# Shaping an antibody against an MSMEG_0570 family protein

The binder covered a patch of the target made of the end of a helix, the loop and helix that follow, and a neighbouring strand. The target was an MSMEG_0570 family protein from Marinobacterium, and the binder was an antibody Fv. Binding was never measured: every structure and effect described here is a computational prediction.

Target: MPAINFNVRWPDGSEDSCYSPSTVVRDHFKTGDTMPLAEFVSKAEVALDSASQRVEQKFGYACSSSMDQLAVIKAKAARFEASEHPEIEITHIS

Starting design: VH: QVQLQESGPGLVAPSQSLSITCTVSGFSLTSYAVNWVRQPPGKGLEWLGMIALDGDAYYNSALKSRLSISKDNSKSQVFLKMNSLHTDDTARYYCARPEHSGFAYWGQGTTLTVSS VL: DIVLTQSPASLSASVGETVTITCRASGNIYKMLAWYQQKQGKSPQLLVYSASTLEDGVPSRFSGSGSGTQYSLKINSLQPEDFGSYYCQHFMTPPMTFGGGTKLEIK

Predicted starting complex, target first:
Amino acid sequence: MPAINFNVRWPDGSEDSCYSPSTVVRDHFKTGDTMPLAEFVSKAEVALDSASQRVEQKFGYACSSSMDQLAVIKAKAARFEASEHPEIEITHIS
Amino acid sequence: QVQLQESGPGLVAPSQSLSITCTVSGFSLTSYAVNWVRQPPGKGLEWLGMIALDGDAYYNSALKSRLSISKDNSKSQVFLKMNSLHTDDTARYYCARPEHSGFAYWGQGTTLTVSS
Amino acid sequence: DIVLTQSPASLSASVGETVTITCRASGNIYKMLAWYQQKQGKSPQLLVYSASTLEDGVPSRFSGSGSGTQYSLKINSLQPEDFGSYYCQHFMTPPMTFGGGTKLEIK
Repeated sequence: MPAINFNVRWPDGSEDSCYSPSTVVRDHFKTGDTMPLAEFVSKAEVALDSASQRVEQKFGYACSSSMDQLAVIKAKAARFEASEHPEIEITHIS
Repeated sequence: QVQLQESGPGLVAPSQSLSITCTVSGFSLTSYAVNWVRQPPGKGLEWLGMIALDGDAYYNSALKSRLSISKDNSKSQVFLKMNSLHTDDTARYYCARPEHSGFAYWGQGTTLTVSS
Repeated sequence: DIVLTQSPASLSASVGETVTITCRASGNIYKMLAWYQQKQGKSPQLLVYSASTLEDGVPSRFSGSGSGTQYSLKINSLQPEDFGSYYCQHFMTPPMTFGGGTKLEIK
């Protein structure tokens, strides 16, 4: 199951490379997308849950890397909850 | 109750082929992958390969030219075949099933000796 | 392929001591790491999965930690039954390679 990364720019300009254990994330994000923070977190949860389900369907075990990545995303998103119009940009999908 | 049991020939001559069967019970081969692991005497564990739920097989990179893993879902059996045996292939061979990100269930293993 | 480098290869310790075994991955494995105990003549037994979650029935003196490429298994207050070999394994993508193992001898 090929893994990919999706790179994001946070409202403070910092960048992260987020891991997905499946290419299914491409069904949810495109390079160049910008979106409100809440929308990004919601889509990331759906995408990473789908990626985890793809791993489980293939190998018969839950993928902890998807859950770890989602937890990291949620933790960093919480830093911006007081921002007036927080936006996320998808800068690259490998 | 989840169980895995390996059975194999015990002793094989060099250059011949190995065939080992893992018989499983307490779960379906359509719901869980099965992995093969070997351990030479006095040495560590070496992952050999796995067969996924859909029947795709994955192999140890160094051994893949000699390995074949297949299964029969209706018989609850997984098969390991290894060609061109060498004395270095002497080991205990295990089948194992994942739970979460770990092999929670192992067979007792079967010993293969490769000797002339 | 991801290579796991486990250290030390062997170690001796007294009952009651605390020991730590490390496992370094050649690439990020995102906590997709398991630890096993193997007693001589027996099949391996899962101790820890997902880097830090104890398998049911494993004594609380065992703990796993780590992230990225660096992982550890810690055994507090060593008991005589902890004697044996310990292995790490990753579950990132096939091949699901093992570390080289650590032989733990009780003084």

HC and LC mark the binder's heavy and light chains, and unprefixed residues belong to the target. Numbering runs sequentially along each chain and follows no antibody scheme. Each trial mutated the template, the best design up to that point, and was compared with it.

## 1. HC S101→R and LC Y30→H

HC S101, in CDR-H3, hydrogen-bonded to the backbone of A62, and LC Y30, in CDR-L1, lay against Y19 and S65. Relative to the template, predicted binding deteriorated. No reliable pose emerged, so the cause remained open, and the template stayed.

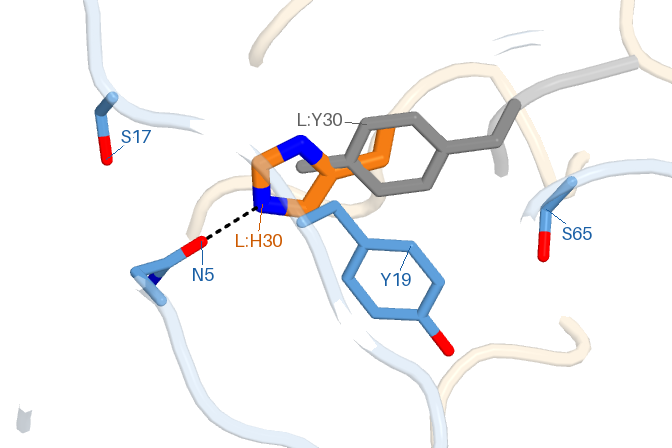
LC Y30→H near N5, S17, Y19 and S65, with the old side chain gray, the new one orange and target residues blue. Only one of the repeated predictions is pictured each time, with dashes for its possible hydrogen bonds; the text counts only contacts that most of the models share.

## 2. HC L53→F and LC F91→Y

HC L53, in CDR-H2, rested on Q57 through G60 and shared a backbone hydrogen bond with K58. LC F91, in CDR-L3, lay against Y61 and hydrogen-bonded to it through its own backbone. With these mutations, the complex was predicted to be less stable. The binder could not be placed with confidence, perhaps because a larger side chain crowded the interface, and the pair was dropped.

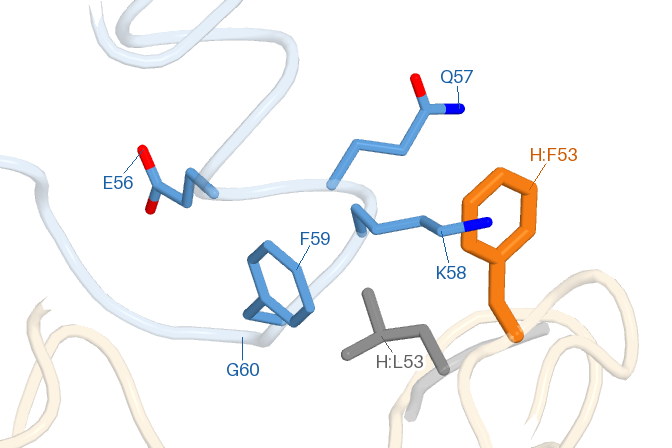
HC L53→F beside E56 through G60.

## 3. HC M50→Y and HC L53→Y

HC M50 touched F59, and HC L53 covered the adjoining helix end. Following these mutations, the binder was expected to bind less tightly, and the template stayed. The pose was uncertain, although rigid rings may fit poorly where aliphatic side chains had been.

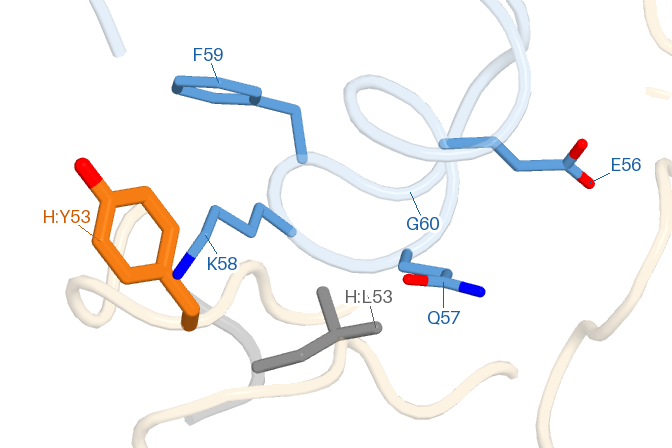
HC L53→Y beside E56 through G60.

## 4. LC K31→G and LC F91→Y

LC K31 formed a salt bridge with D68, and LC F91 contacted Y61. For this binder, the pair hindered predicted binding and was discarded. There was no dependable pose to inspect. Glycine cannot form a salt bridge, but LC F91→Y had also featured in trial 2, so either could have been responsible.

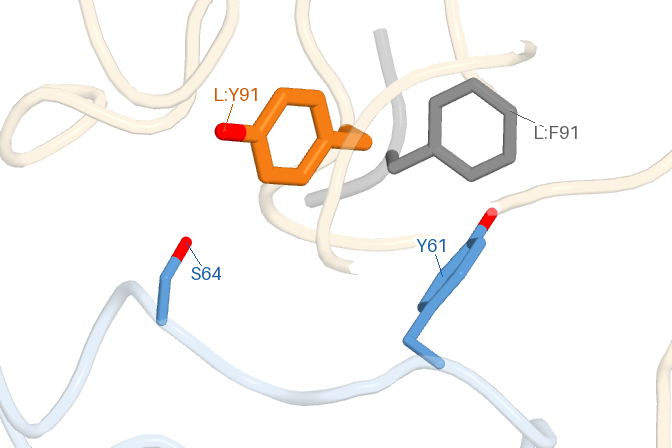
LC F91→Y near Y61 and S64.

## 5. HC D54→S and LC M32→E

HC D54 made a salt bridge with K58, while LC M32 lay across C63, S64 and S65. Swapping in serine and glutamate left a weaker predicted binder, which was set aside. Its placement was unresolved, but removing a charge partner and putting a charge at a packing site could each have been costly.

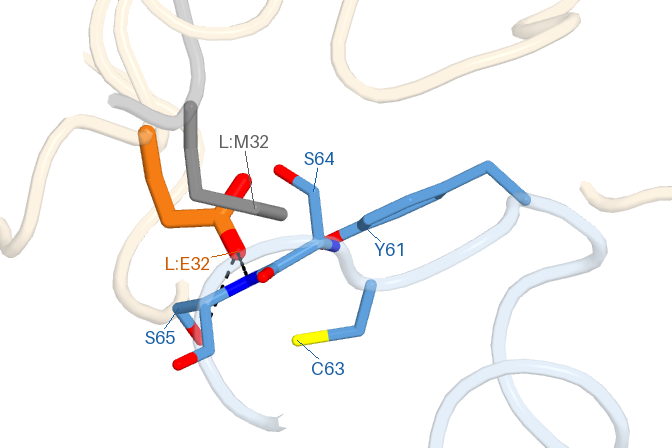
LC M32→E near Y61, C63, S64 and S65.

## 6. HC S101→H and LC F91→L

The original residues contacted neighbours in the target loop, HC S101 at A62 and LC F91 at Y61. In silico, the mutations lowered affinity. Without a trustworthy pose, contacts offered no explanation, and the starting design remained the template.

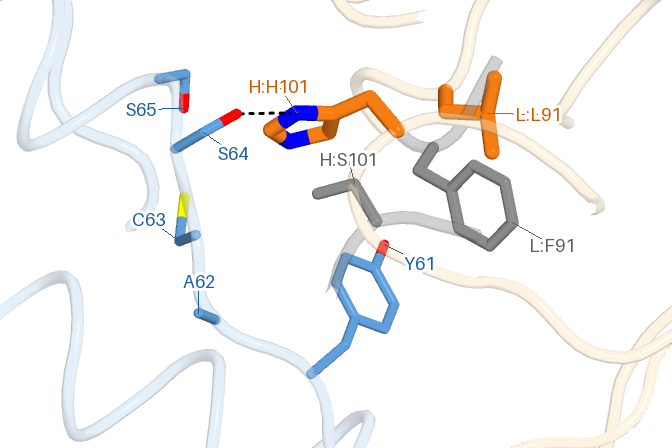
HC S101→H and LC F91→L beside Y61 through S65.

## 7. HC Y32→V

HC Y32, in CDR-H1, rested on G60. Relative to the template, predicted binding improved, and the mutation was kept. Valine only grazed F59 and G60, and LC M32 lost contact with S64. This lone mutation earned the credit, but the contacts did not explain the gain. Possibly the smaller side chain left the loop more room.

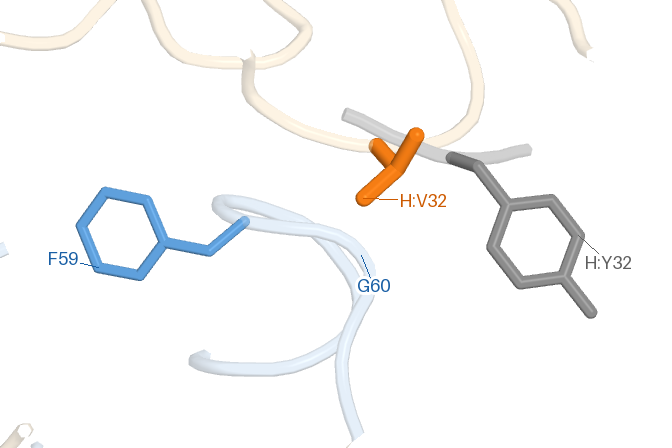
HC Y32→V near F59 and G60.

## 8. HC S101→E and LC T93→F

In the new template, HC S101 only brushed Y61, A62 and S64, and LC T93 had no lasting target contact. With both mutations, the modelled complex was more stable and became the template.

HC E101 lay against Y61 and S64 and hydrogen-bonded to both the side chain and backbone of S64, while LC F93 remained unengaged. LC M32 gained contact with Y19 and LC P94 with F59, though LC S50 lost a hydrogen bond to S64. Glutamate was the likelier contributor, since it can accept hydrogen bonds at a distance serine cannot reach, but it was not tested alone.

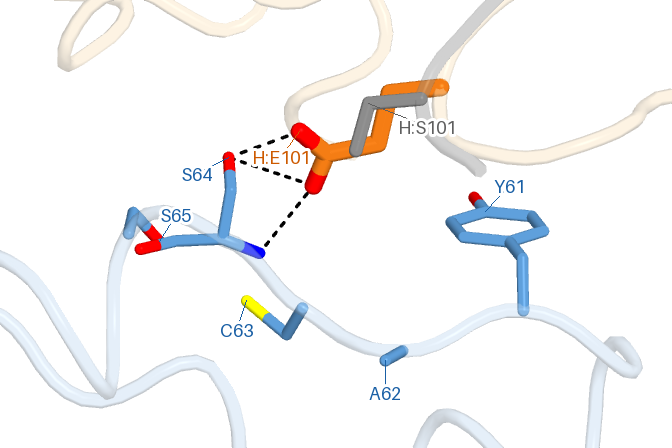
HC S101→E beside Y61 through S65.

## 9. HC M50→L and LC F93→D

HC M50 contacted F59, whereas LC F93 made no consistent contact. Following these mutations, the binder was predicted to bind more tightly, and both were carried forward. HC L50 still met F59, HC A52 lost touch with it, and LC D93 lightly touched M1 and A3. Leucine may suit the aromatic ring, and aspartate an exposed site near the N-terminus, but these small contact changes settled little.

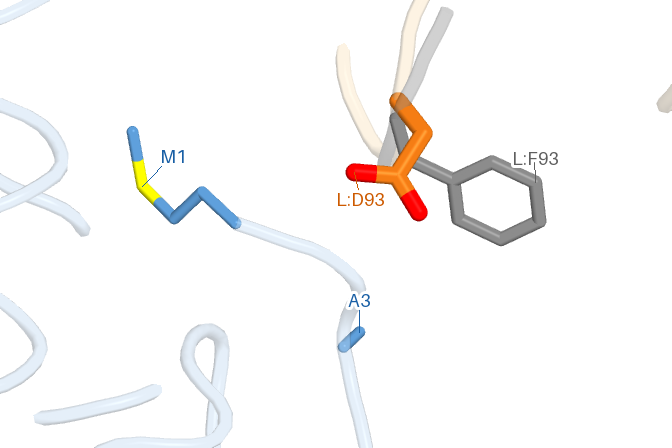
LC F93→D near M1 and A3.

## 10. HC D54→E and LC F91→L

HC D54 held its salt bridge with K58, and LC F91 lay against Y61. For this binder, the pair greatly hindered predicted binding and was rejected.

HC E54 made no steady contact, and LC L91 hardly reached Y61. HC D56 lost its packing on K58, and HC Y58 left F59 while gaining a hydrogen bond to K58. Both mutations preserved general chemistry, which suggested that side-chain length and shape mattered too.

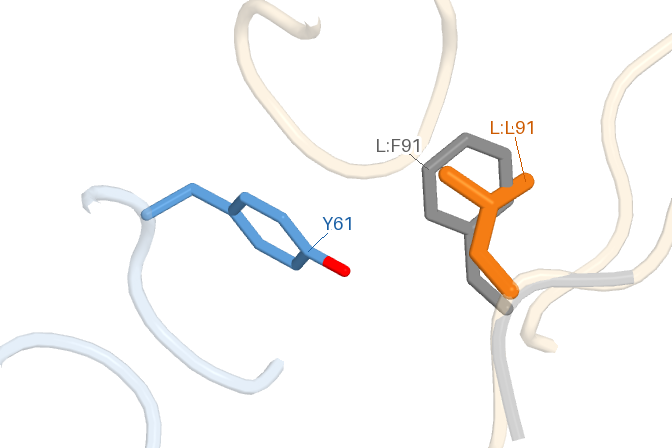
LC F91→L next to Y61.

## 11. LC M32→L and LC M92→L

Both methionines contacted Y19, and LC M32 also touched S65. Swapping in leucines gave a stronger predicted binder, which became the template.

LC L32 retained only S65, while LC L92 spanned A3 and Y19. Nearby, the backbone of LC Y30 gained a hydrogen bond to S65, LC S50 regained its bond to S64, and LC D93 settled against P2. Less flexible side chains may have seated the light chain better, though their separate contributions were unknown.

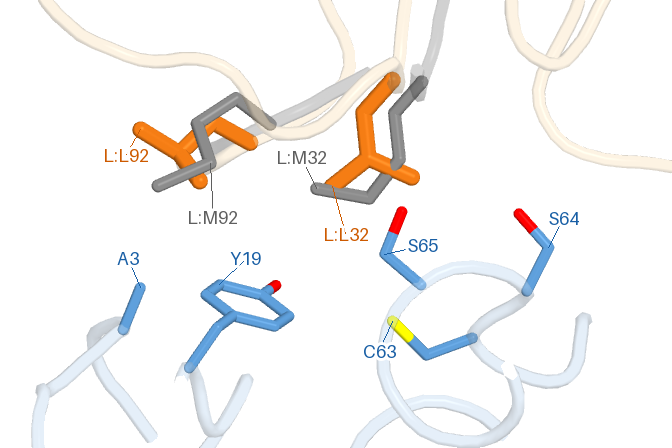
LC M32→L and LC M92→L near A3, Y19, C63, S64 and S65.

## 12. LC L92→S and LC D93→F

LC L92 rested on A3 and Y19, and LC D93 touched P2 and hydrogen-bonded to the backbone of A3. In silico, the mutations lowered affinity, so the template stayed. LC S92 lost steady contact, and LC F93 lay on M1 and P2 without the hydrogen bond. The ring's new packing apparently could not offset those losses.

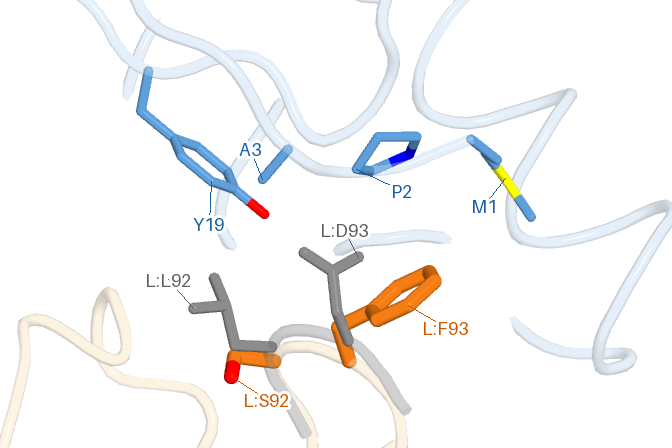
LC L92→S and LC D93→F near M1, P2, A3 and Y19.

## 13. HC E101→L and LC L32→T

HC E101 contacted Y61 and hydrogen-bonded to S64, while LC L32 touched S65. Relative to the template, predicted binding deteriorated sharply, and neither mutation was kept. HC L101 retained only Y61, and LC T32 merely skimmed Y19 and S65, although HC A52 regained F59. Leucine's side chain cannot hydrogen-bond and threonine is short, so the hold on S64 and S65 probably loosened from both sides.

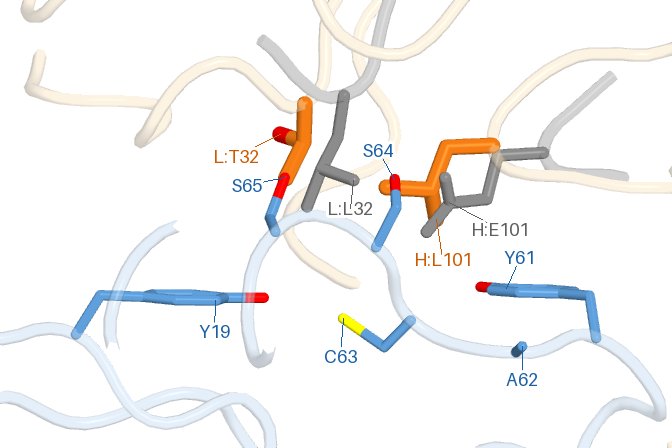
HC E101→L and LC L32→T near Y19 and Y61 through S65.

## 14. LC Y30→F and LC L92→Y

LC Y30 lay on Y19 and hydrogen-bonded to N5 and, through its backbone, to S65. LC L92 contacted A3 and Y19. With these mutations, the complex was predicted to be less stable, and the template stayed.

LC F30 still touched N5 but lacked the hydroxyl to bond with it, while LC Y92 kept leucine's partners. HC A52 gained F59 and LC L32 gained Y19, but LC P94 left F59. The missing hydrogen bond was a plausible cause, as was tyrosine's bulk at LC 92.

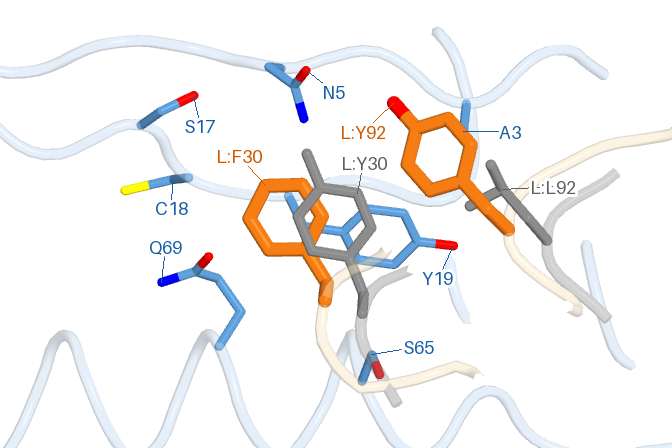
LC Y30→F and LC L92→Y near A3, N5, Y19 and S65.

## 15. HC L53→N and LC L32→Y

HC L53 covered Q57 through G60, and LC L32 rested on S65. Following these mutations, the binder was expected to bind far less tightly, and they were dropped.

HC N53 kept the backbone bond with K58 and added a hydrogen bond to the Q57 backbone, but packed only on K58 and F59. LC Y32 spread across Y19, C63 and S65. Other contacts formed, including HC E101 with the S65 backbone, while LC D93 left P2 and LC P94 left F59. The new contacts may have come at the price of a poorer overall fit.

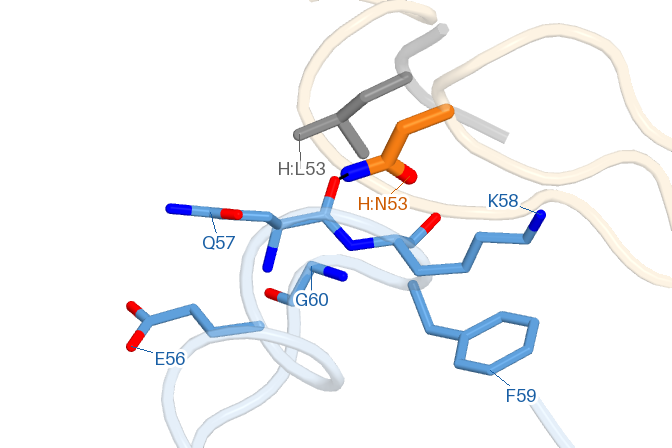
HC L53→N beside E56 through G60.

## What the target wants

The best design came from trial 11 and carried HC Y32→V, M50→L and S101→E with LC M32→L, M92→L and T93→D. Its interface was modelled confidently, and its predicted binding was far better than the starting design's.

Final design: VH: QVQLQESGPGLVAPSQSLSITCTVSGFSLTSVAVNWVRQPPGKGLEWLGLIALDGDAYYNSALKSRLSISKDNSKSQVFLKMNSLHTDDTARYYCARPEHEGFAYWGQGTTLTVSS VL: DIVLTQSPASLSASVGETVTITCRASGNIYKLLAWYQQKQGKSPQLLVYSASTLEDGVPSRFSGSGSGTQYSLKINSLQPEDFGSYYCQHFLDPPMTFGGGTKLEIK

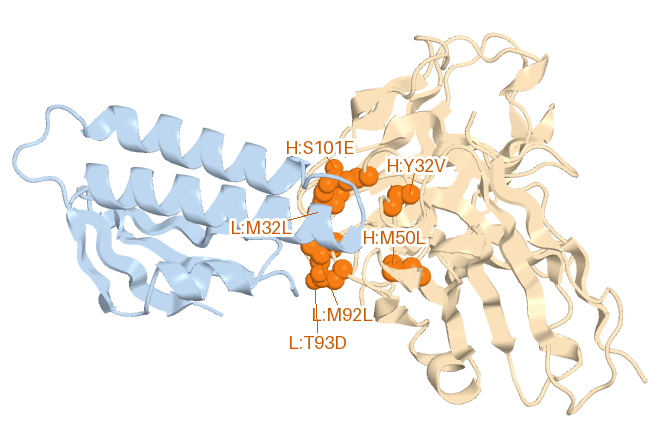
The final complex, with the target pale blue, the binder pale orange and side chains that differ from the start shown as orange spheres.

At the helix end, the predictions favored aspartates at HC 54 and 56 for K58, and leucines at HC 50 and 53 around F59, whose backbone paired with HC A33. Along the loop and next helix, they favored valine over tyrosine at HC 32, phenylalanine at LC 91, glutamate at HC 101 to bond with S64, and leucine at LC 32 against S65. Near Y19 and the N-terminus, they favored tyrosine at LC 30 for N5, leucine at LC 92, and aspartate at LC 93 for the A3 backbone.

The predictions disfavored aromatic rings at HC 50, HC 53, LC 32 and LC 92, replacing HC D54 or LC F91, and giving up the hydrogen bonds to S64, N5 or A3. These warnings all came from paired mutations, so they are less certain for any single position.